# Designing a nanobody against a bacterial P-II protein

The surface this nanobody covers combines two helices, a short strand and neighboring loops, with an exposed leucine near a pair of acidic residues. It belongs to bacterial putative nitrogen regulatory protein P-II glnB-like protein 1.

Target: MKMIQAIVRPEKANDVVLSLEKTGILALTRMDVMGHGRQRGIHVGTIHYAEIAKVFFMIVVENHDMDRAVNAIRIAACTGNPGDGKIFVSSLLESRTIRESGKSVASQKITDHESTPLSGKGV

Starting nanobody: QVQLVESGGGLVQPGGSLRLSCVASGFTVSSYYINWFRQAPGKEREFVAGVGTSADDTYYADSVKGRFTVSRDDAKNTVYLQMNSLKPEDTGVYYCKRESYDIDRNLWGQGTQVTVSS

Co-folded model of the target and the binder:
């Protein structure tokens, strides 16, 4: 499984949700956040701090959904201008549903065991 | 019992057509997003096409746009994948999936084999 974390412009947040839904990616969480970005960089300590309202998405996907999800977010959120945001993708070890389910284990455990390429190989 | 069952796979020549069926039991197919995925030997499953709760809400991977059409028959509780202009790279096991807002509650069918070869 992959964790996708995306920071996007608030005015694009609904477009991101719709774009993901149109690709069948339904599980997401969004949060209103304040970012300390370069886009509004009041250049020279004109103190006006450039904390900028952004929307943060947290999205857990299966591996086969990752590229489609990232592309759906990027297309929906992109204006071509500085401050469009960023998408982070990381491996997720497991997920557990609080109500009842057991764990959902990330199938691409990276440190896989190619480490035992047949011990009879000798060296 | 809640399940999805795919059918309609087979051997077809390049340029040919096939129609896959995904029959739902134990739930109403129009209440869910239903997606088609495929898996070639030695590769991960990949998204192909899907339909949302409105029958007009259809969406496709770029690799199949214009060649494949997804549709739904609510009276038969079935989703179809019409595959036209088939290519060798379309070969694989095709699965339908009921999407959930909880990733742990996704429901998969068992798959149907599609082979495109000359």
């Amino acid at each position: 499984m992959k964790m996708i974390q995306a920071i996007v412009r608030p005015e694009k947040a609904n477009d991101v949700v719709l774009s993901l839904e149109k690709t069948g990616i339904l599980a997401l969480t969004r949060m209103d956040v304040m970012g300390h970005g370069r886009q509004r960089g009041i250049h020279v300590g004109t103190i006006h701090y450039a904390e900028i309202a952004k929307v943060f998405f947290m999205i857990v996907v299966e591996n086969h959904d990752m590229d489609r999800a990232v592309n759906a977010i990027r297309i929906a959120a992109c204006t071509g201008n500085p401050g469009d945001g960023k998408i982070f993708v990381s491996s997720l070890l497991e997920s557990r549903t609080i109500r009842e389910s057991g764990k959902s284990v990330a199938s691409q455990k990276i440190t896989d065991h190619e480490s035992t390429p047949l011990s009879g190989k000798g060296v | 019992q809640v399940q999805l069952v795919e059918s309609g796979g087979g051997l077809v020549q390049p340029g040919g057509s096939l129609r896959l069926s995904c029959v739902a039991s134990g739930f109403t197919v129009s209440s869910y997003y239903i997606n088609w995925f495929r898996q070639a030997p030695g590769k991960e499953r990949e998204f192909v096409a899907g339909v949302g709760t409105s029958a007009d809400d259809t969406y496709y991977a770029d690799s199949v746009k214009g060649r494949f059409t997804v549709s739904r028959d609510d009276a038969k509780n079935t989703v179809y994948l019409q595959m036209n202009s088939l290519k060798p790279e379309d070969t694989g096991v095709y699965y339908c999936k009921r999407e959930s807002y909880d990733i742990d509650r996704n429901l998969w069918g068992q798959g149907t084999q599609v082979t495109v070869s000359s």

Numbering is sequential along each chain. Initially, binder Y33, E99 and Y101 surround target L26, binder K97 pairs with target E62 and D65, and the framework rests on target H64 and R68.

Every structure here is computed, and each binding outcome is calculated from those models rather than measured. Each variant is compared with the parent, the best design so far.

## Y to W at position 33, D to E at 102, R to Y at 105

Problem: Is predicted binding increased, decreased or unchanged by these mutations?

Solution: Decreased. In the parent, Y33 lies against target L26, D102 hydrogen-bonds to target T97, and R105 grazes target R99. The variant cannot be placed reliably, so its contacts are unknown.

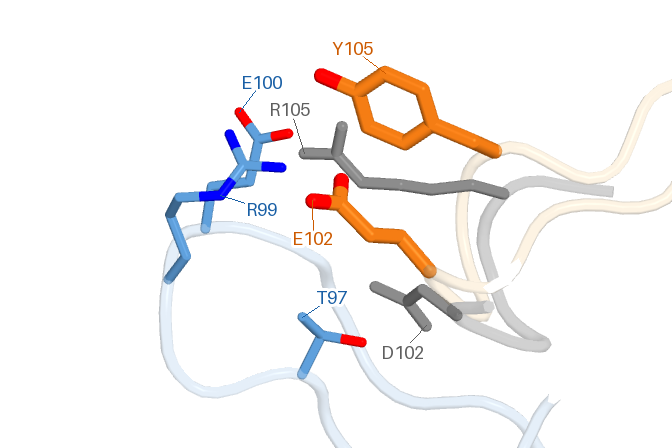
R to Y at position 105 and D to E at 102, overlaid on the parent's pose near target T97, R99 and E100 (old side chains gray, new orange, target blue). Throughout, dashed lines are the polar contacts of just the one model drawn; the text follows the consensus of the predictions, so the two can differ.

## E to A at position 99, S to A at 100, D to H at 102

Problem: Should I expect these mutations to leave binding intact, or change it?

Solution: Expect a change for the worse. Alanines may reduce the binder's coverage of target L26, while histidine may lose D102's hydrogen bond to target T97. No dependable model confirms either.

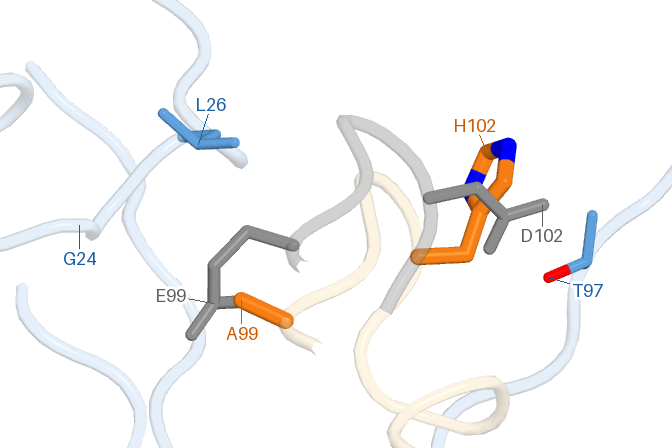
D to H at position 102 and E to A at 99, with target G24, L26 and T97.

## N to F at position 35, Y to L at 59, K to Y at 97

Problem: Is it correct that this variant outperforms the parent in predicted binding?

Solution: No, it underperforms, and its placement is uncertain. Tyrosine cannot reproduce binder K97's salt bridges to target E62 and D65. The other mutations, both beside target T23 and G24, may also contribute.

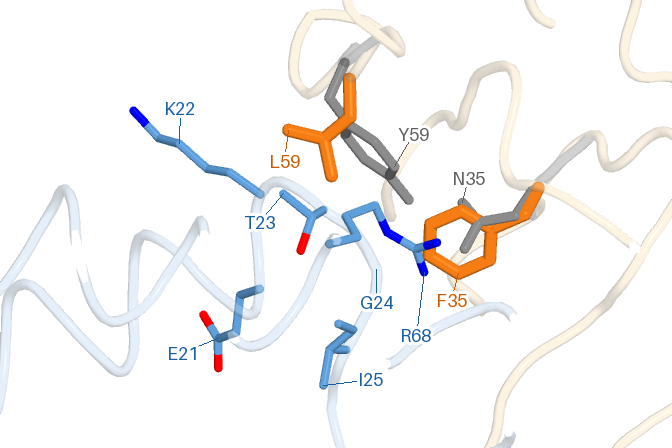
Y to L at position 59 and N to F at 35, overlaid on the parent's pose near target K22, T23 and R68.

## Y to L at position 59, K to Y at 97, Y to I at 101

Problem: Relative to the parent, is this variant predicted to bind more tightly or more loosely?

Solution: More loosely, with no trustworthy pose. Binder K97 again loses its charge, a plausible cause, though the tyrosines covering target K22 to G24 and L26 change too.

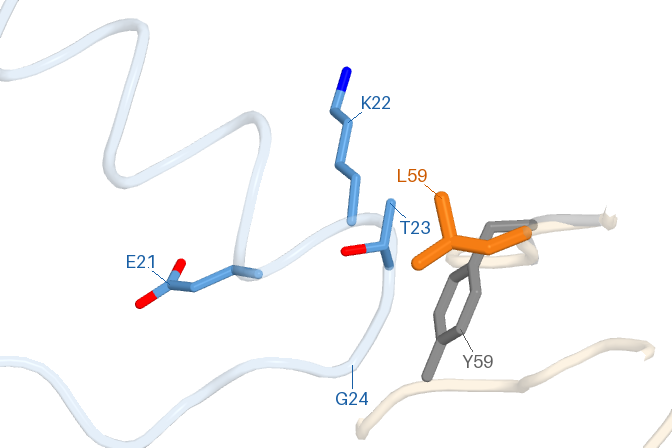
Y to L at position 59, overlaid on the parent's pose near target K22 to G24.

## Y to W at position 33, D to E at 102

Problem: Predicted gain, loss or no change?

Solution: Loss, even with binder R105 untouched. Tryptophan may crowd the space near target L26, or the longer glutamate may misalign the bond to target T97. The model is too uncertain to say.

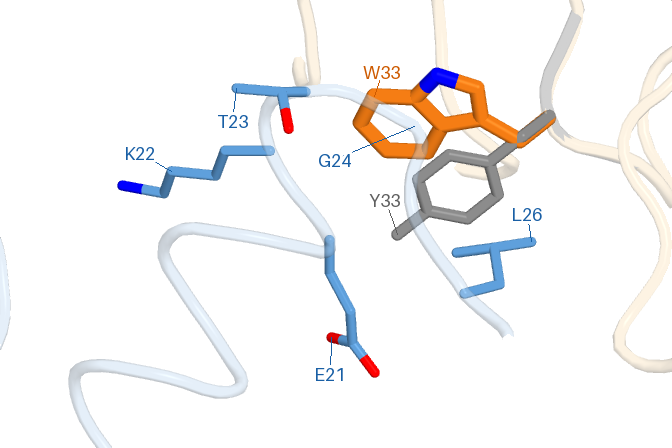
Y to W at position 33, overlaid on the parent's pose near target L26.

## E to T at position 99, D to S at 102, R to G at 105

Problem: Is it true that these mutations would leave binding unaffected?

Solution: No, predicted binding drops. All three binder side chains shrink, perhaps withdrawing CDR3, the third binding loop, from target L26, T97 and R99. No clear pose emerges.

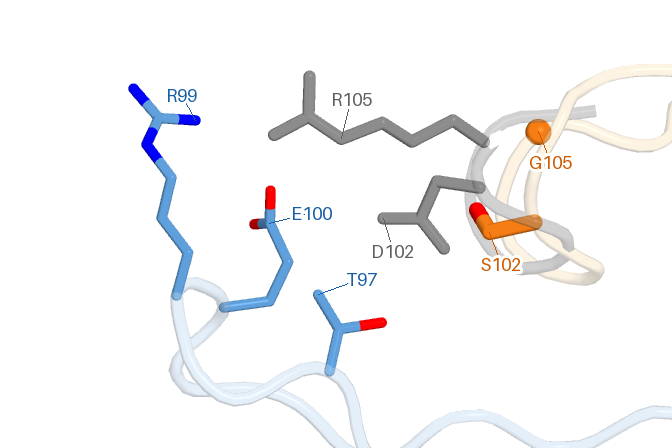
R to G at position 105 and D to S at 102, with target T97 and R99.

## Y to S at position 33, Y to D at 59, Y to M at 101

Problem: Is modelled binding increased, decreased or unchanged?

Solution: Decreased. The binder gives up three aromatic rings covering target K22 to G24 and L26. Losing that broad packing may explain why it no longer docks convincingly.

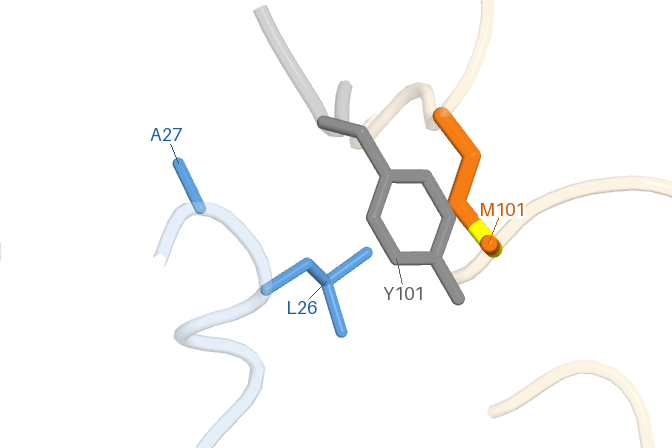
Y to M at position 101, overlaid on the parent's pose near target L26 and A27.

## E to P at position 99, R to Y at 105

Problem: Should I expect binding to stay intact, or change?

Solution: Expect a change for the better. Binder P99 keeps the contact with target L26, adds target G24, and may stiffen CDR3. Where arginine only brushed the similarly charged target R99, binder Y105 lies against target T97 and E100, hydrogen-bonding to the latter. Both mutations carry forward.

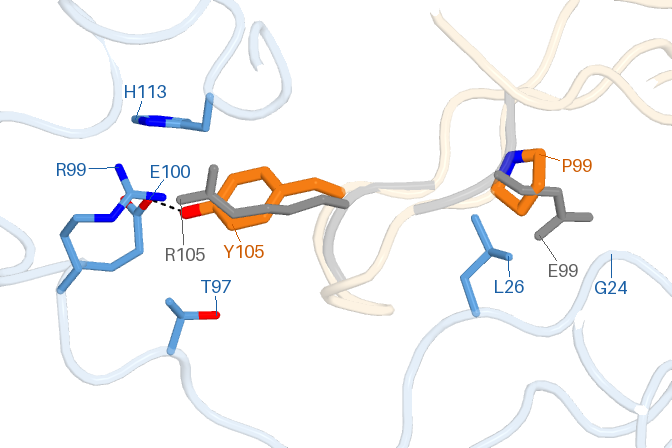
R to Y at position 105 and E to P at 99, with the old binder overlaid on the new pose near target G24, L26, T97 and E100.

## Y to W at position 33, Y to L at 59

Problem: Is it correct that this variant is predicted to outperform the new parent?

Solution: No, it underperforms. The parent's Y33 contacts target E21 and L26, and its Y59 contacts target K22. The replacements may fit poorly here, but their positions are unresolved.

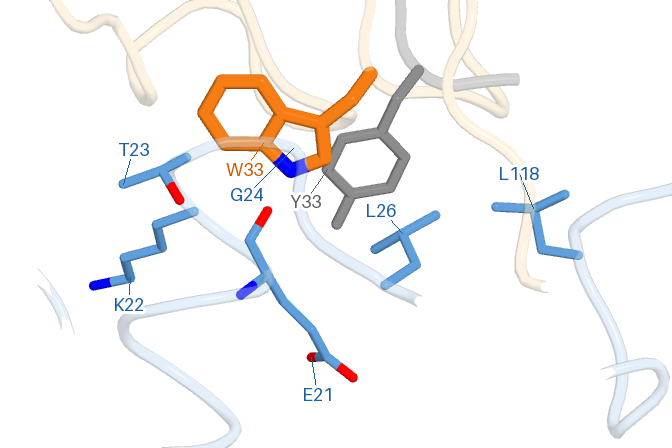
Y to W at position 33, with target E21, K22 and L26.

## Y to S at position 33, R to Y at 98

Problem: Is this variant a tighter or a looser binder than the parent?

Solution: Far looser in the prediction, without a reliable pose. Serine is probably too small to cover target E21 and L26. Binder R98 has no consistent target contact, though replacing it could disturb the loop.

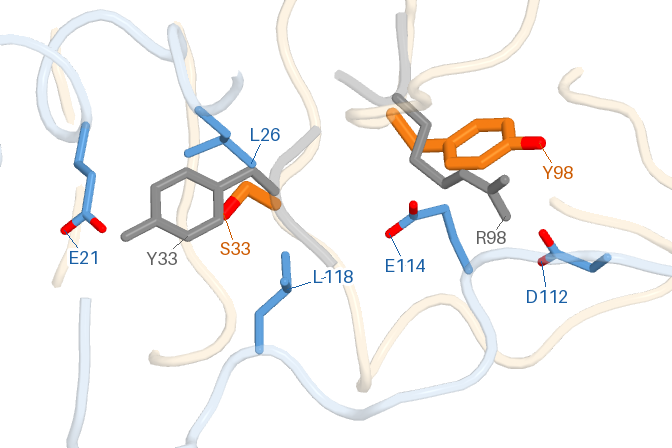
Y to S at position 33 and R to Y at 98, overlaid on the parent's pose near target E21, L26 and D112.

## T to K at position 53, Y to R at 105

Problem: Gain, loss or no change in computed binding?

Solution: Essentially no change, so the parent stays. Binder position 53 makes no lasting contact either way. The pose shifts, and binder R105 forms a salt bridge with target E100, perhaps offsetting the lost tyrosine contacts and the nearby positive charge of target R99.

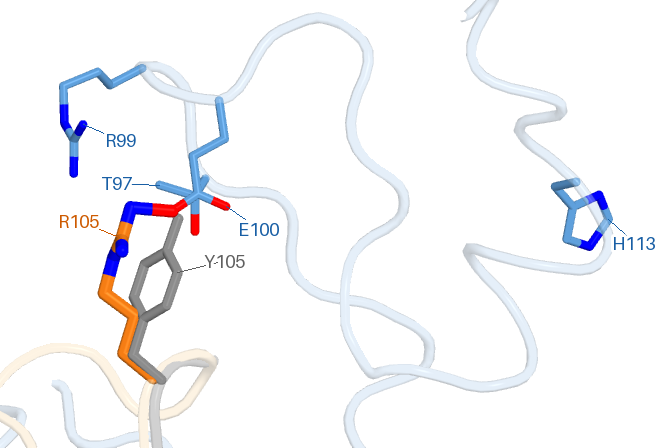
Y to R at position 105, with target R99 and E100.

## S to F at position 31, Y to R at 32, D to T at 104

Problem: Is it true that binding would be unaffected?

Solution: No, predicted binding rises, and all three mutations carry forward. The contacts do not explain why. Binder positions 31 and 32 hold no stable contact before or after, and T104 loses aspartate's hydrogen bond to target T97. Binder I103 trades target E62 for M1.

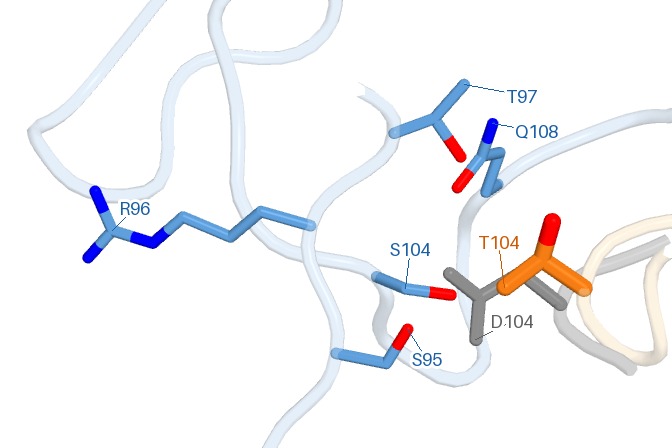
D to T at position 104, with target R96 and T97.

## Y to W at position 33, N to G at 35, Y to L at 59

Problem: Is predicted binding increased, decreased or unchanged?

Solution: Greatly increased, making this the parent. Binder W33 leaves target E21 and L26 to cover T23 and G24 and hydrogen-bond to the K22 backbone. Binder L59 keeps target T23 and exchanges K22 for R68. Binder K97 gains a hydrogen bond to target H64, while binder R45 leaves H64 and binder D57 loses its salt bridge to target K22.

Binder G35 gives up asparagine's glancing contacts but may make room for tryptophan, since the other two mutations fare worse without it. That comparison uses an earlier parent, so it is only suggestive.

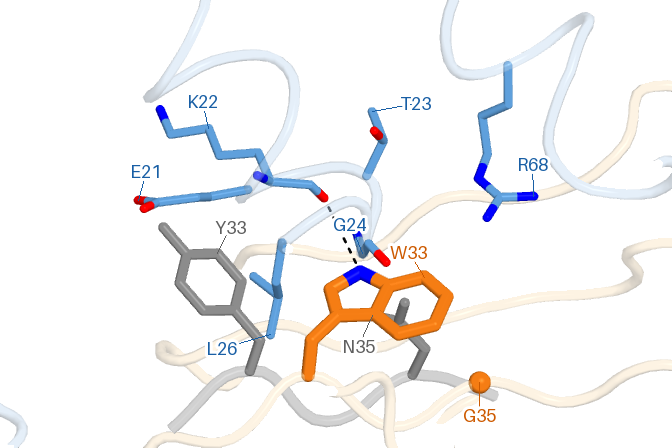
Y to W at position 33 and N to G at 35, with target K22 to G24.

## L to I at position 59, P to L at 99, D to N at 102

Problem: Should I expect these mutations to preserve binding, or change it?

Solution: Expect much worse binding, with no settled pose. Isoleucine's branching may fit target T23 and R68 poorly, and leucine may loosen the loop that proline holds against target G24 and L26. Binder D102 only skims the target, but its charge could matter.

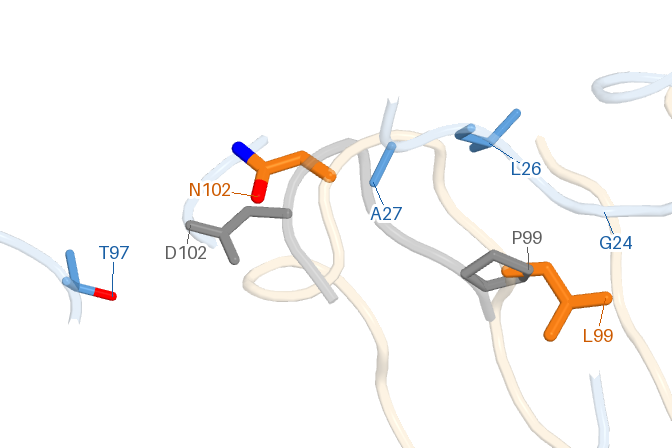
P to L at position 99 and D to N at 102, overlaid on the parent's pose near target G24, L26 and T97.

## W to A at position 33, N to D at 106

Problem: Is it correct that this variant beats the parent in modelled binding?

Solution: No, it falls far short and cannot be placed reliably. Alanine lacks the ring that engages target K22 to G24. Aspartate may repel target E62, to which binder N106 donates a hydrogen bond.

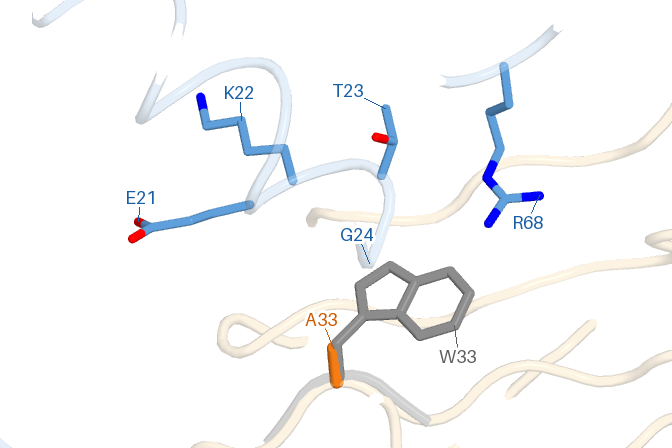
W to A at position 33, overlaid on the parent's pose near target K22 to G24.

## R to H at position 32, Y to P at 101, L to S at 107

Problem: Relative to the parent, is predicted binding tighter or looser?

Solution: Far looser. In this parent, R32 forms a salt bridge with target E114, Y101 covers target L26 and E114, and L107 has no regular contact. Mostly neutral histidine and compact proline probably forfeit those interactions, though the variant's pose is uncertain.

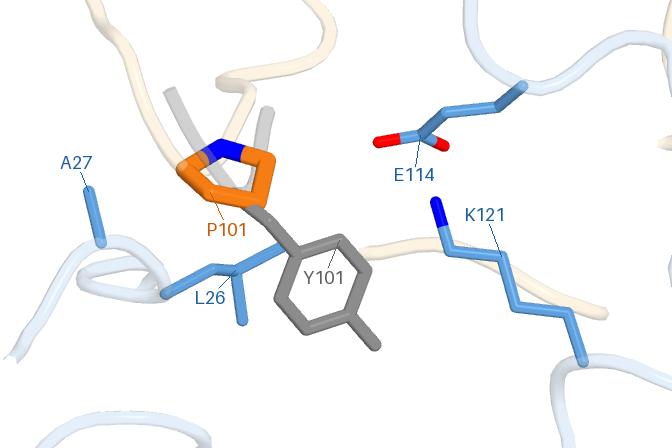
Y to P at position 101, overlaid on the parent's pose near target L26 and E114.

## R to Y at position 32, S to T at 100, Y to R at 105

Problem: Predicted gain, loss or no change?

Solution: Loss. Target E114 loses its salt bridge with binder R32, its hydrogen bond with binder S100 and its packing with binder Y101. Binder R105 again pairs with target E100 near R99. Because that swap is tolerated in an earlier parent, releasing E114 seems the likelier cause.

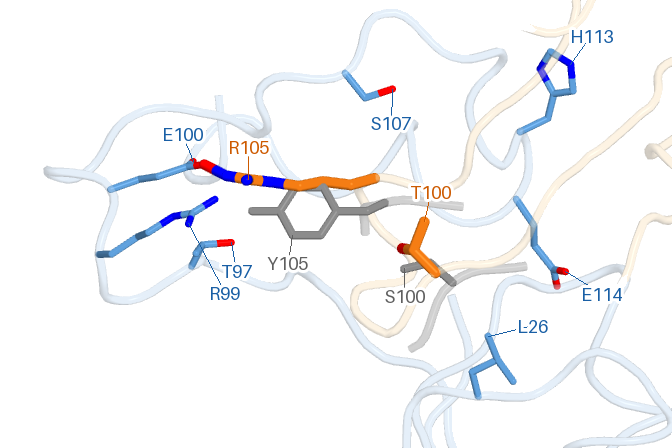
Y to R at position 105 and S to T at 100, with target R99, E100 and E114.

## What this target wants

The best design, predicted to bind far better than the start, carries F31, R32, W33, G35, L59, P99, T104 and Y105.

Final nanobody: QVQLVESGGGLVQPGGSLRLSCVASGFTVSFRWIGWFRQAPGKEREFVAGVGTSADDTLYADSVKGRFTVSRDDAKNTVYLQMNSLKPEDTGVYYCKRPSYDITYNLWGQGTQVTVSS

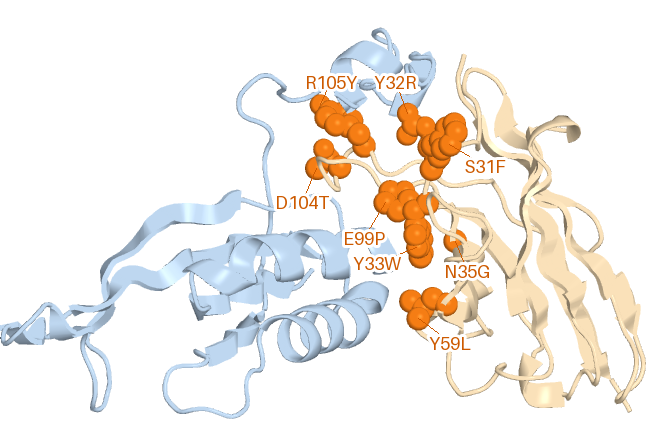
The final complex, with the target pale blue, the binder pale orange and mutated side chains as orange spheres.

The predictions favor aromatic and nonpolar packing over target K22 to L26, supplied by binder W33, L59, P99 and Y101, with glycine at 35 accompanying the tryptophan. Binder I103 covers target M1 and V60, while framework F37, F47 and W108 cover target H64 and R68.

For the acidic patches, they favor positive charges and hydrogen-bond donors: binder K97 at target E62 and D65, N106 at target E62, R32 and S100 at target E114, R98 at target D112, and Y105 at target E100.

They disfavor small residues at binder position 33, tryptophan there alongside N35, an acid at 106, and loss of the charge at 97, the ring at 101 or the contacts with target E114. Because every variant combines mutations, these preferences remain inferences.